# Editing an antibody Fv against a DUF3887 protein

Our target is a DUF3887 domain-containing protein from Flavobacteriales, possibly just one domain of it: MKTSIKILALMLMMITSCDMNTRLTTTELTEQVQEHILEKWEELYSEEELDEVELKSFILVHKSDNEYSGVLETIEYGEEYSYTVSVIYDGEYFSWEILY

Our starting binder is an antibody Fv, numbered sequentially along each chain: VH: EVQLQQSGPELVKPGASVKISCKASGYTFTGAFMNWVKQSHGKNLEWIGLIVPSSGYTRYNQKFKGKATLTVDKSSRTAYMELLSLTSEDSAVYYCARERPSIFGLDVWGAGTTVTVSS VL: DIQMTQTTSSLSASLGDRVTISCRASQDIRNVLHWYQQKPDGTVNLLIFYTSSRASGVPSRFSGSGSGTDYSLTISNLEQEDIATYFCQQTFTYPATFGGGTKLEIK

Computed backbone of the complex, before any changes:
């Protein structure tokens, strides 16, 4: 596998190196989860399959402690979809789960 | 309600071909991928391939390349699978199943079409 | 091709039990693992996608977990309607492959 550390981060999720104990802000976490979702699409689907698939927006809200709730909006072959996304982030690793 | 309605059972002779259909309703046909899955009697499920209805792009399990051909008719919202040069090993239940890119799995399945190859 | 193994082909349990069905991949599948329920009448439903995400309408008593090569489906508070065969599927690498199935019966 030649893919960068970001693809390996599903179980690792993300590690910042700027400050050993710096917790990502909600905005920073949103960007990292969004990048991970996009990377997973590219890993699982060919260019022809993704030709008309677009991430329209991803918004994350901190609920409590390690729990975040988000809305992922996509355009998939001309149709708009909206998904609730559950994100768990412990300050070192995150995971995400689409609920629909 | 999203539904995939498959054509009825087929009893065919060895060497013949069969074309089974999967009619979609309750969603925009071109907005999702259509997959086909084989279930042999008493055996595991095998993925045959998928088709992207908007473009006609197909991806096949190499095992079924030359055996199965996937097509769509966008105007009738119907996916088709044609099986060629049938043998007894092709006797199975065949499912169509919808895939949406963001879900990653096959979220809606047809009821299956039984194909019986006998002399 | 990635081989998916469900070593338990048949499982018998009582109503209200917690059961765990295992699925092992021949190589790392990066959590791209889905679970399906096939009822006795042949009806197939997506239960869990991407290791742990419940599909629409799936009761919370169904949960999935795992990583790397080892994955599991847990059914808590077993109900009569849970009589079915359960299949795992990986879609990390084409061709997508399924496990051999685990038939769940109520004793």
């Amino acid at each position: 596998m030649k893919t960068s550390i970001k693809i390996l981060a599903l179980m690792l999720m993300m590690i910042t190196s700027c400050d050993m104990n710096t917790r990502l802000t909600t905005t920073e976490l949103t960007e990292q989860v969004q990048e991970h979702i996009l990377e997973k699409w590219e890993e699982l689907y060919s260019e022809e399959e993704l030709d008309e698939v677009e991430l329209k927006s991803f918004i994350l809200v901190h609920k409590s402690d390690n729990e975040y709730s988000g809305v992922l909006e996509t355009i998939e072959y001309g149709e708009e979809y909206s998904y609730t996304v559950s994100v768990i982030y412990d300050g070192e690793y995150f995971s995400w789960e689409i609920l629909y | 309600e999203v539904q995939l309605q498959q054509s009825g059972p087929e009893l065919v002779k060895p060497g013949a071909s069969v074309k089974i259909s999967c009619k979609a309703s309750g969603y925009t046909f071109t907005g999702a991928f259509m997959n086909w899955v084989k279930q042999s009697h008493g055996k595991n499920l095998e993925w045959i391939g998928l088709i992207v209805p908007s473009s006609g792009y197909t991806r096949y399990n190499q095992k079924f390349k030359g055996k199965a051909t996937l097509t769509v008719d966008k105007s009738s919202r119907t996916a088709y699978m044609e099986l060629l040069s049938l043998t007894s090993e092709d006797s199975a239940v065949y499912y169509c199943a919808r895939e949406r890119p963001s879900i990653f799995g096959l979220d809606v399945w047809g009821a299956g079409t039984t194909v019986t190859v006998s002399s | 091709d990635i081989q998916m193994t469900q070593t338990t082909s048949s499982l018998s349990a009582s109503l209200g039990d917690r059961v765990t069905i295992s699925c092992r991949a021949s190589q790392d599948i990066r959590n791209v693992l889905h679970w399906y329920q096939q009822k006795p009448d042949g009806t197939v439903n997506l239960l869990i996608f991407y290791t742990s995400s419940r599909a629409s309408g799936v009761p919370s008593r169904f949960s999935g977990s795992g990583s790397g090569t080892d994955y599991s489906l847990t059914i808590s508070n077993l109900e009569q309607e849970d009589i079915a065969t359960y299949f795992c599927q990986q879609t990390f690498t084409y061709p997508a492959t399924f496990g051999g199935g685990t038939k769940l019966e109520i004793k």

Let's look at the site. The target presents a helical stretch carrying K40, E43, L44 and E49, and strands carrying E76, Y81 and Y83, with Y45, Y77 and Y100 in loops. It is a surface rich in glutamates and tyrosines. CDR-H3 reaches into the middle, the other heavy-chain loops meet the target around E49 and Y77, and the light chain lies near E43 and Y100.

Each round tries one swap on the current lead, the best design so far. Structures and outcomes alike come from computation on the modelled interface, not from experiment.

## Heavy-chain Y57R

We begin in CDR-H2 with Y57R, which scores below the starting design. The tyrosine hydrogen-bonds to target S46 and rests against E48 and E49. Arginine might seem a natural partner for those glutamates, but the variant cannot be placed reliably, so we have no new contacts to read. Losing the flat ring may be the cost. We keep tyrosine.

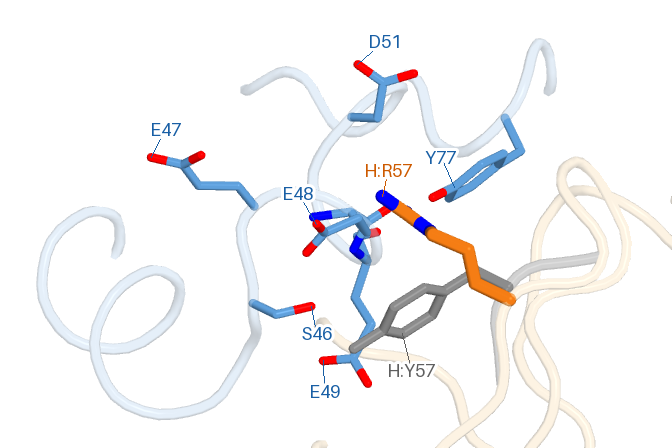
Heavy-chain Y57R laid onto the earlier pose near target S46, E48 and E49, with the old side chain gray, the new one orange and target residues blue. Each close-up shows one of several predicted models, with close polar atoms joined by dashes; some don't hold up in repeat predictions, and the text doesn't count them.

## Heavy-chain Y57W

At the same position, Y57W ranks about level with the current lead. Tryptophan gives up the hydrogen bond to target S46 but lies against S46, E48 and E49, while light-chain Y94 gains a hydrogen bond to target E49. Taken with the arginine result, this suggests that an aromatic face matters more here than the hydroxyl. The lead is unchanged.

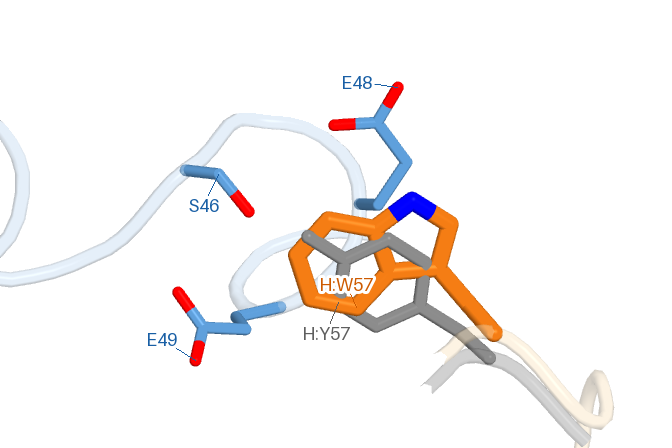
Heavy-chain Y57W with target S46, E48 and E49.

## Heavy-chain D107E

In CDR-H3, D107E is predicted to leave binding much as it was. Aspartate only grazes target Y100, whereas the longer glutamate reaches it and forms a hydrogen bond. Heavy-chain R100 also meets that tyrosine, but light-chain A55 loses touch with it. The gains and the loss may cancel, and aspartate stays.

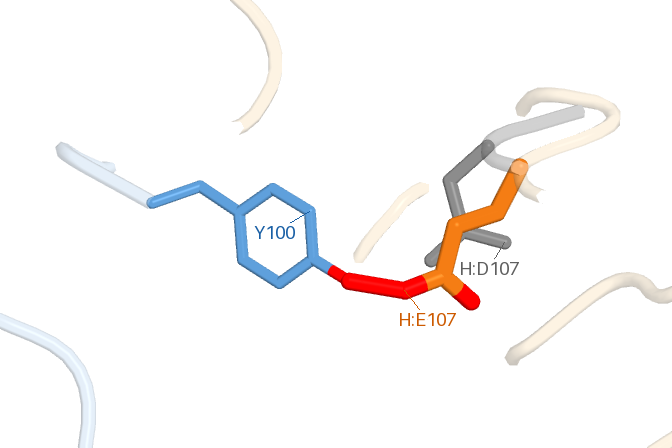
Heavy-chain D107E with target Y100.

## Light-chain R30Y

R30Y, in CDR-L1, is computed to be unfavorable. The arginine touches target M1 and forms a salt bridge with E43, although it also sits near the like charge of K40. The variant's pose is uncertain. Tyrosine would remove the repulsion and the salt bridge together, so the bridge is plausibly worth more. We hold on to arginine.

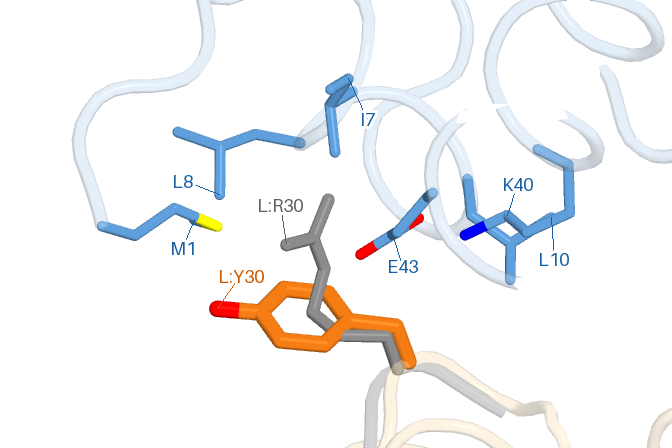
Light-chain R30Y laid onto the earlier pose near target M1, K40 and E43.

## Heavy-chain G31R

Now CDR-H1, where G31R ranks worse than the current lead. Glycine just brushes target E76, Y77, E79 and Y81. Despite the nearby acids, the arginine variant yields no dependable model of the complex. Perhaps there is too little room for so long a side chain. Glycine remains.

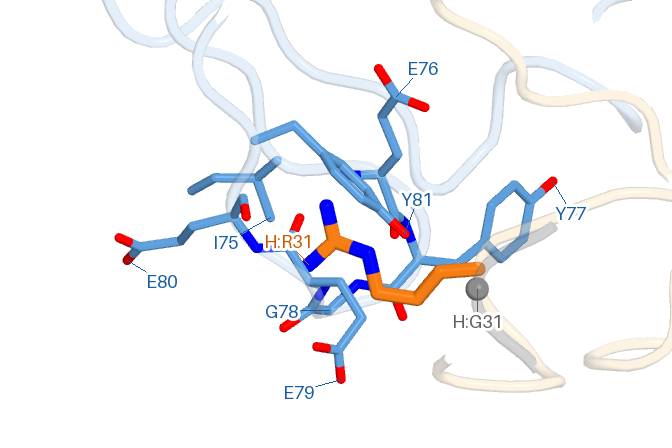
Heavy-chain G31R laid onto the earlier pose near target E76, Y77, E79 and Y81.

## Light-chain S56V

With S56V in CDR-L2, the ranking hardly moves. Serine leans on target Y100, and valine does the same. This contact appears indifferent to whether the small side chain is polar or hydrophobic, and we stay with serine.

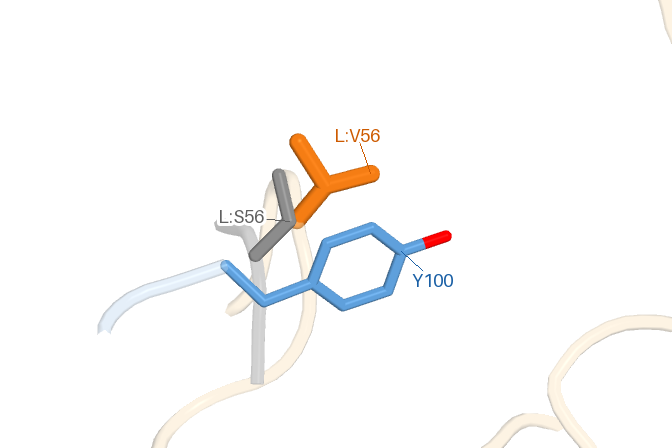
Light-chain S56V with target Y100.

## Heavy-chain F33V

The CDR-H1 swap F33V is predicted to destabilize the complex. Phenylalanine spans target Y45, E49 and Y77. We get no trustworthy pose with valine, but a short, branched side chain probably cannot cover what that ring covers. The swap is dropped.

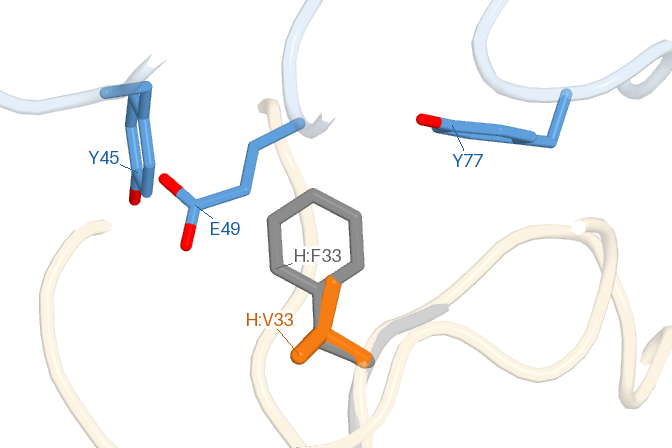
Heavy-chain F33V laid onto the earlier pose near target Y45, E49 and Y77.

## Heavy-chain T30Y

Nearby in CDR-H1, T30Y scores below the current lead. Threonine makes only glancing contact with target Y77. A tyrosine could in principle stack there, but the variant's placement is unresolved, and the contacts don't explain the loss. Threonine is retained.

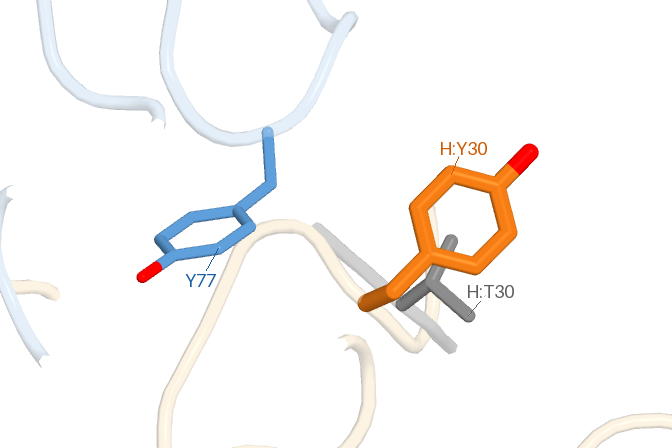
Heavy-chain T30Y laid onto the earlier pose near target Y77.

## Light-chain F49I

F49I, in the framework just before CDR-L2, is predicted to boost binding greatly. Phenylalanine contacts target I98 and Y100, while isoleucine keeps only Y100, so we have to look at the neighbors. Heavy-chain R100 gains a salt bridge with target E76, heavy-chain S102 gains a backbone hydrogen bond to target Y100, and light-chain S53 now rests on that tyrosine.

Some packing is lost: heavy-chain R100 on target Y83, heavy-chain P101 on target Y45, and light-chain A55 on target Y100. A reasonable inference is that the smaller side chain lets the interface settle into better polar pairings. This variant becomes the current lead.

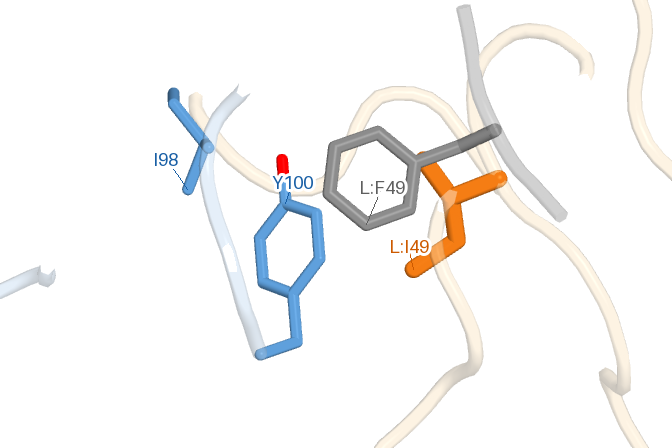
Light-chain F49I with target I98 and Y100.

## Heavy-chain G31S

Returning to CDR-H1, we find G31S computed to be roughly neutral. In the current lead, glycine skims target E76 and Y77, and serine adds contact with E79. Given the earlier arginine result, this position seems to accept a small side chain more readily than a long one. We keep glycine.

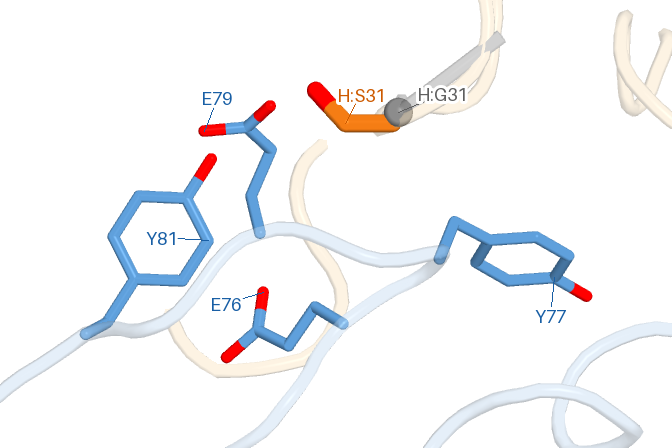
Heavy-chain G31S with target E76, Y77, E79 and Y81.

## Heavy-chain L50K

L50K, in CDR-H2, scores above the current lead. Leucine sits against target E49 but offers nothing to its charge. Lysine preserves that packing, as its long hydrocarbon stem allows, and adds a salt bridge. Gaining a charge partner while keeping the old contact is the likely benefit. We carry this swap forward with light-chain F49I.

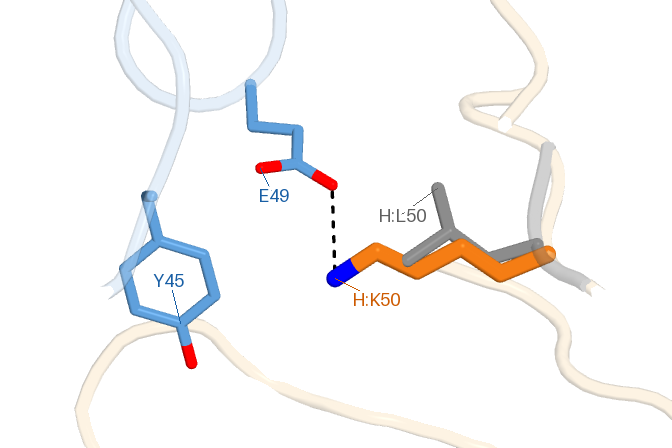
Heavy-chain L50K with target Y45 and E49.

## Heavy-chain I103G

Back in CDR-H3, I103G is predicted to diminish binding sharply. Isoleucine presses against target Y100, which glycine can scarcely reach. The light chain suffers too: its Y50 loses a hydrogen bond to target K40, and its S53 and F92 lose packing on target E97 and E43, respectively.

Heavy-chain P101 gains contact with target Y77, and heavy-chain S102 a hydrogen bond to target Y83, but these do not compensate. Isoleucine probably both covers target Y100 and steadies the loop, and it stays.

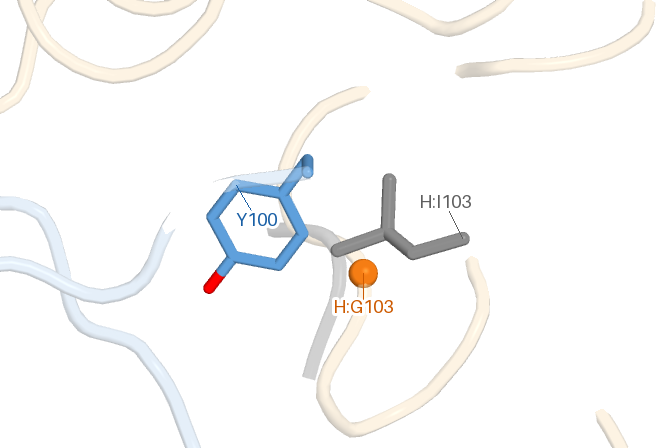
Heavy-chain I103G with target Y100.

## Heavy-chain V52K

V52K, in CDR-H2, ranks far worse than the current lead. Valine rests on target Y77. Lysine does too, and adds a salt bridge with target D51 and a hydrogen bond to the backbone of E48. Heavy-chain P101 also reaches target Y77, and light-chain Y94 hydrogen-bonds to target E49.

But look at what goes. Heavy-chain F33, K50 and S54 lose their packing on target Y45, E49 and Y77, respectively. The long lysine seems to win its bonds by disturbing a well-fitted patch, so valine remains.

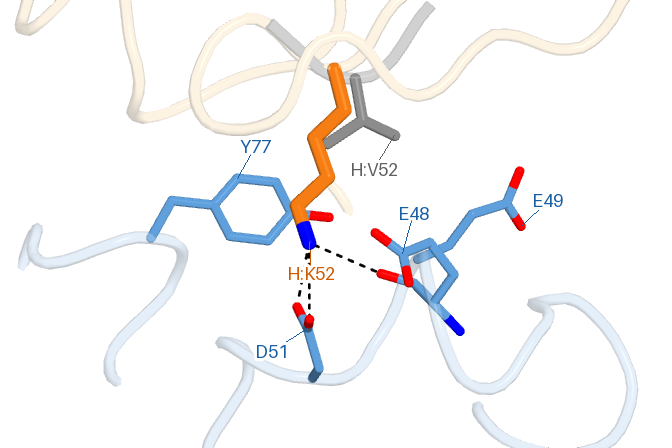
Heavy-chain V52K with target E48, E49, D51 and Y77.

## Heavy-chain F33L

F33L, in CDR-H1, is computed to be strongly unfavorable. Leucine holds on to target Y77 but lets go of Y45 and E49. Heavy-chain K50 and S54 lose packing on target E49 and Y77, and heavy-chain R100 loses its salt bridge with target E76.

There are gains, including a hydrogen bond from heavy-chain S54 to target E52, but they fall short. Since valine also ranks worse here, hydrophobicity alone appears insufficient, and the broad ring is probably what counts. We keep phenylalanine.

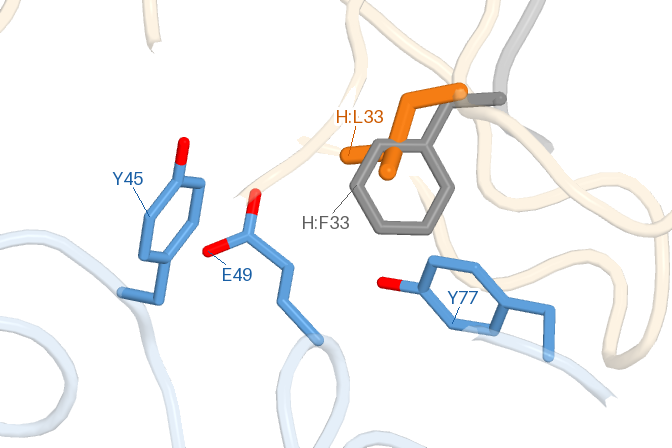
Heavy-chain F33L with target Y45, E49 and Y77.

## Light-chain Y50D

In CDR-L2, Y50D is predicted to stabilize the complex. The tyrosine, which touched target W96 in the starting design, now lies against target K40 and hydrogen-bonds to it. Aspartate trades those contacts for a salt bridge. On this largely acidic surface, K40 is a local positive charge, and it apparently prefers a carboxylate to a neutral ring. The swap joins the current lead.

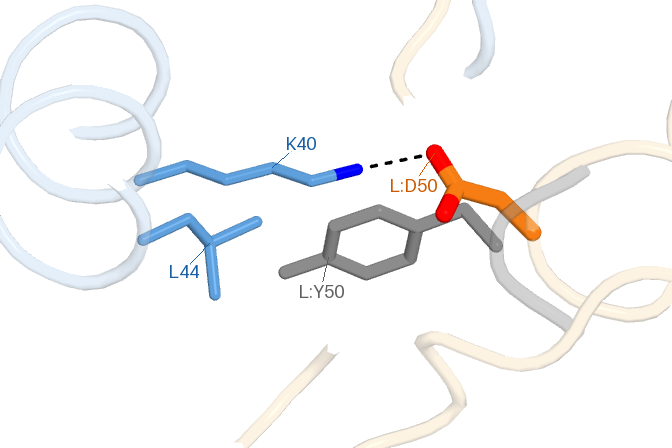
Light-chain Y50D with target K40 and L44.

## Heavy-chain S54N

S54N, in CDR-H2, scores on a par with the current lead. Asparagine keeps serine's contact with target Y77 and adds a hydrogen bond to target E52. That bond may be worth little because water can satisfy the same groups. Serine stays.

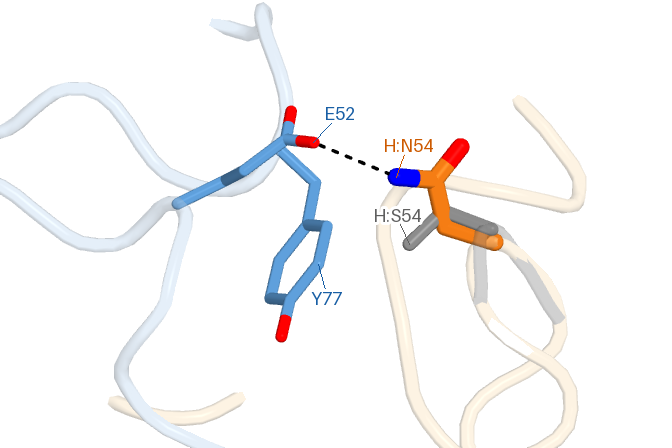
Heavy-chain S54N with target E52 and Y77.

## The resulting design

The best design overall combines heavy-chain L50K with light-chain F49I + Y50D. It ranks far better than the start, and its interface is predicted with confidence.

Here is its sequence: VH: EVQLQQSGPELVKPGASVKISCKASGYTFTGAFMNWVKQSHGKNLEWIGKIVPSSGYTRYNQKFKGKATLTVDKSSRTAYMELLSLTSEDSAVYYCARERPSIFGLDVWGAGTTVTVSS VL: DIQMTQTTSSLSASLGDRVTISCRASQDIRNVLHWYQQKPDGTVNLLIIDTSSRASGVPSRFSGSGSGTDYSLTISNLEQEDIATYFCQQTFTYPATFGGGTKLEIK

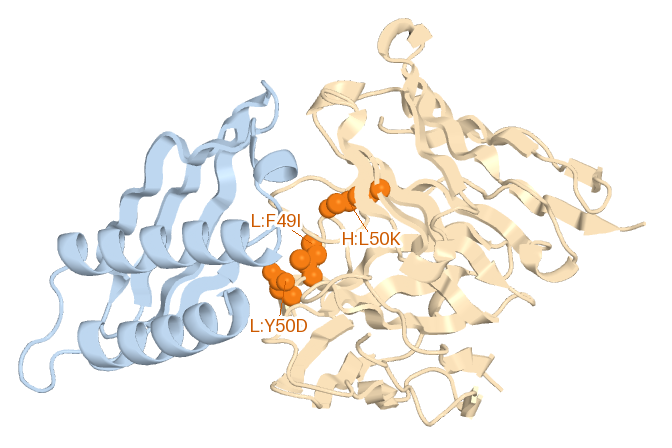
The whole final complex, with the target pale blue, the binder pale orange and the side chains that differ from the start as orange spheres.

## What this target wants

The predictions favor a binder that covers the target's tyrosines closely. That means an aromatic ring at heavy-chain 33 across target Y45, E49 and Y77, a compact valine at heavy-chain 52 against target Y77, and hydrophobic bulk at heavy-chain 103 against target Y100. Heavy-chain 57 takes either tyrosine or tryptophan. Light-chain 49 favors isoleucine over phenylalanine, the largest predicted gain we see. Heavy-chain F104 also sits against target K40, W41, L44 and Y45, though no round tests it.

Around that packing, the predictions favor charges matched to particular partners: lysine at heavy-chain 50 for target E49, aspartate at light-chain 50 for target K40, and arginine at light-chain 30 for target E43. In the final model, heavy-chain R59 and R100 also pair with target E49 and E76.

They argue against adding positive charge simply because the target is acidic, as heavy-chain 31, 52 and 57 show. They also disfavor shrinking heavy-chain 33 or 103, or placing tyrosine at heavy-chain 30. And an extra hydrogen bond or salt bridge is no guarantee of better predicted binding, especially when the packing around it gives way.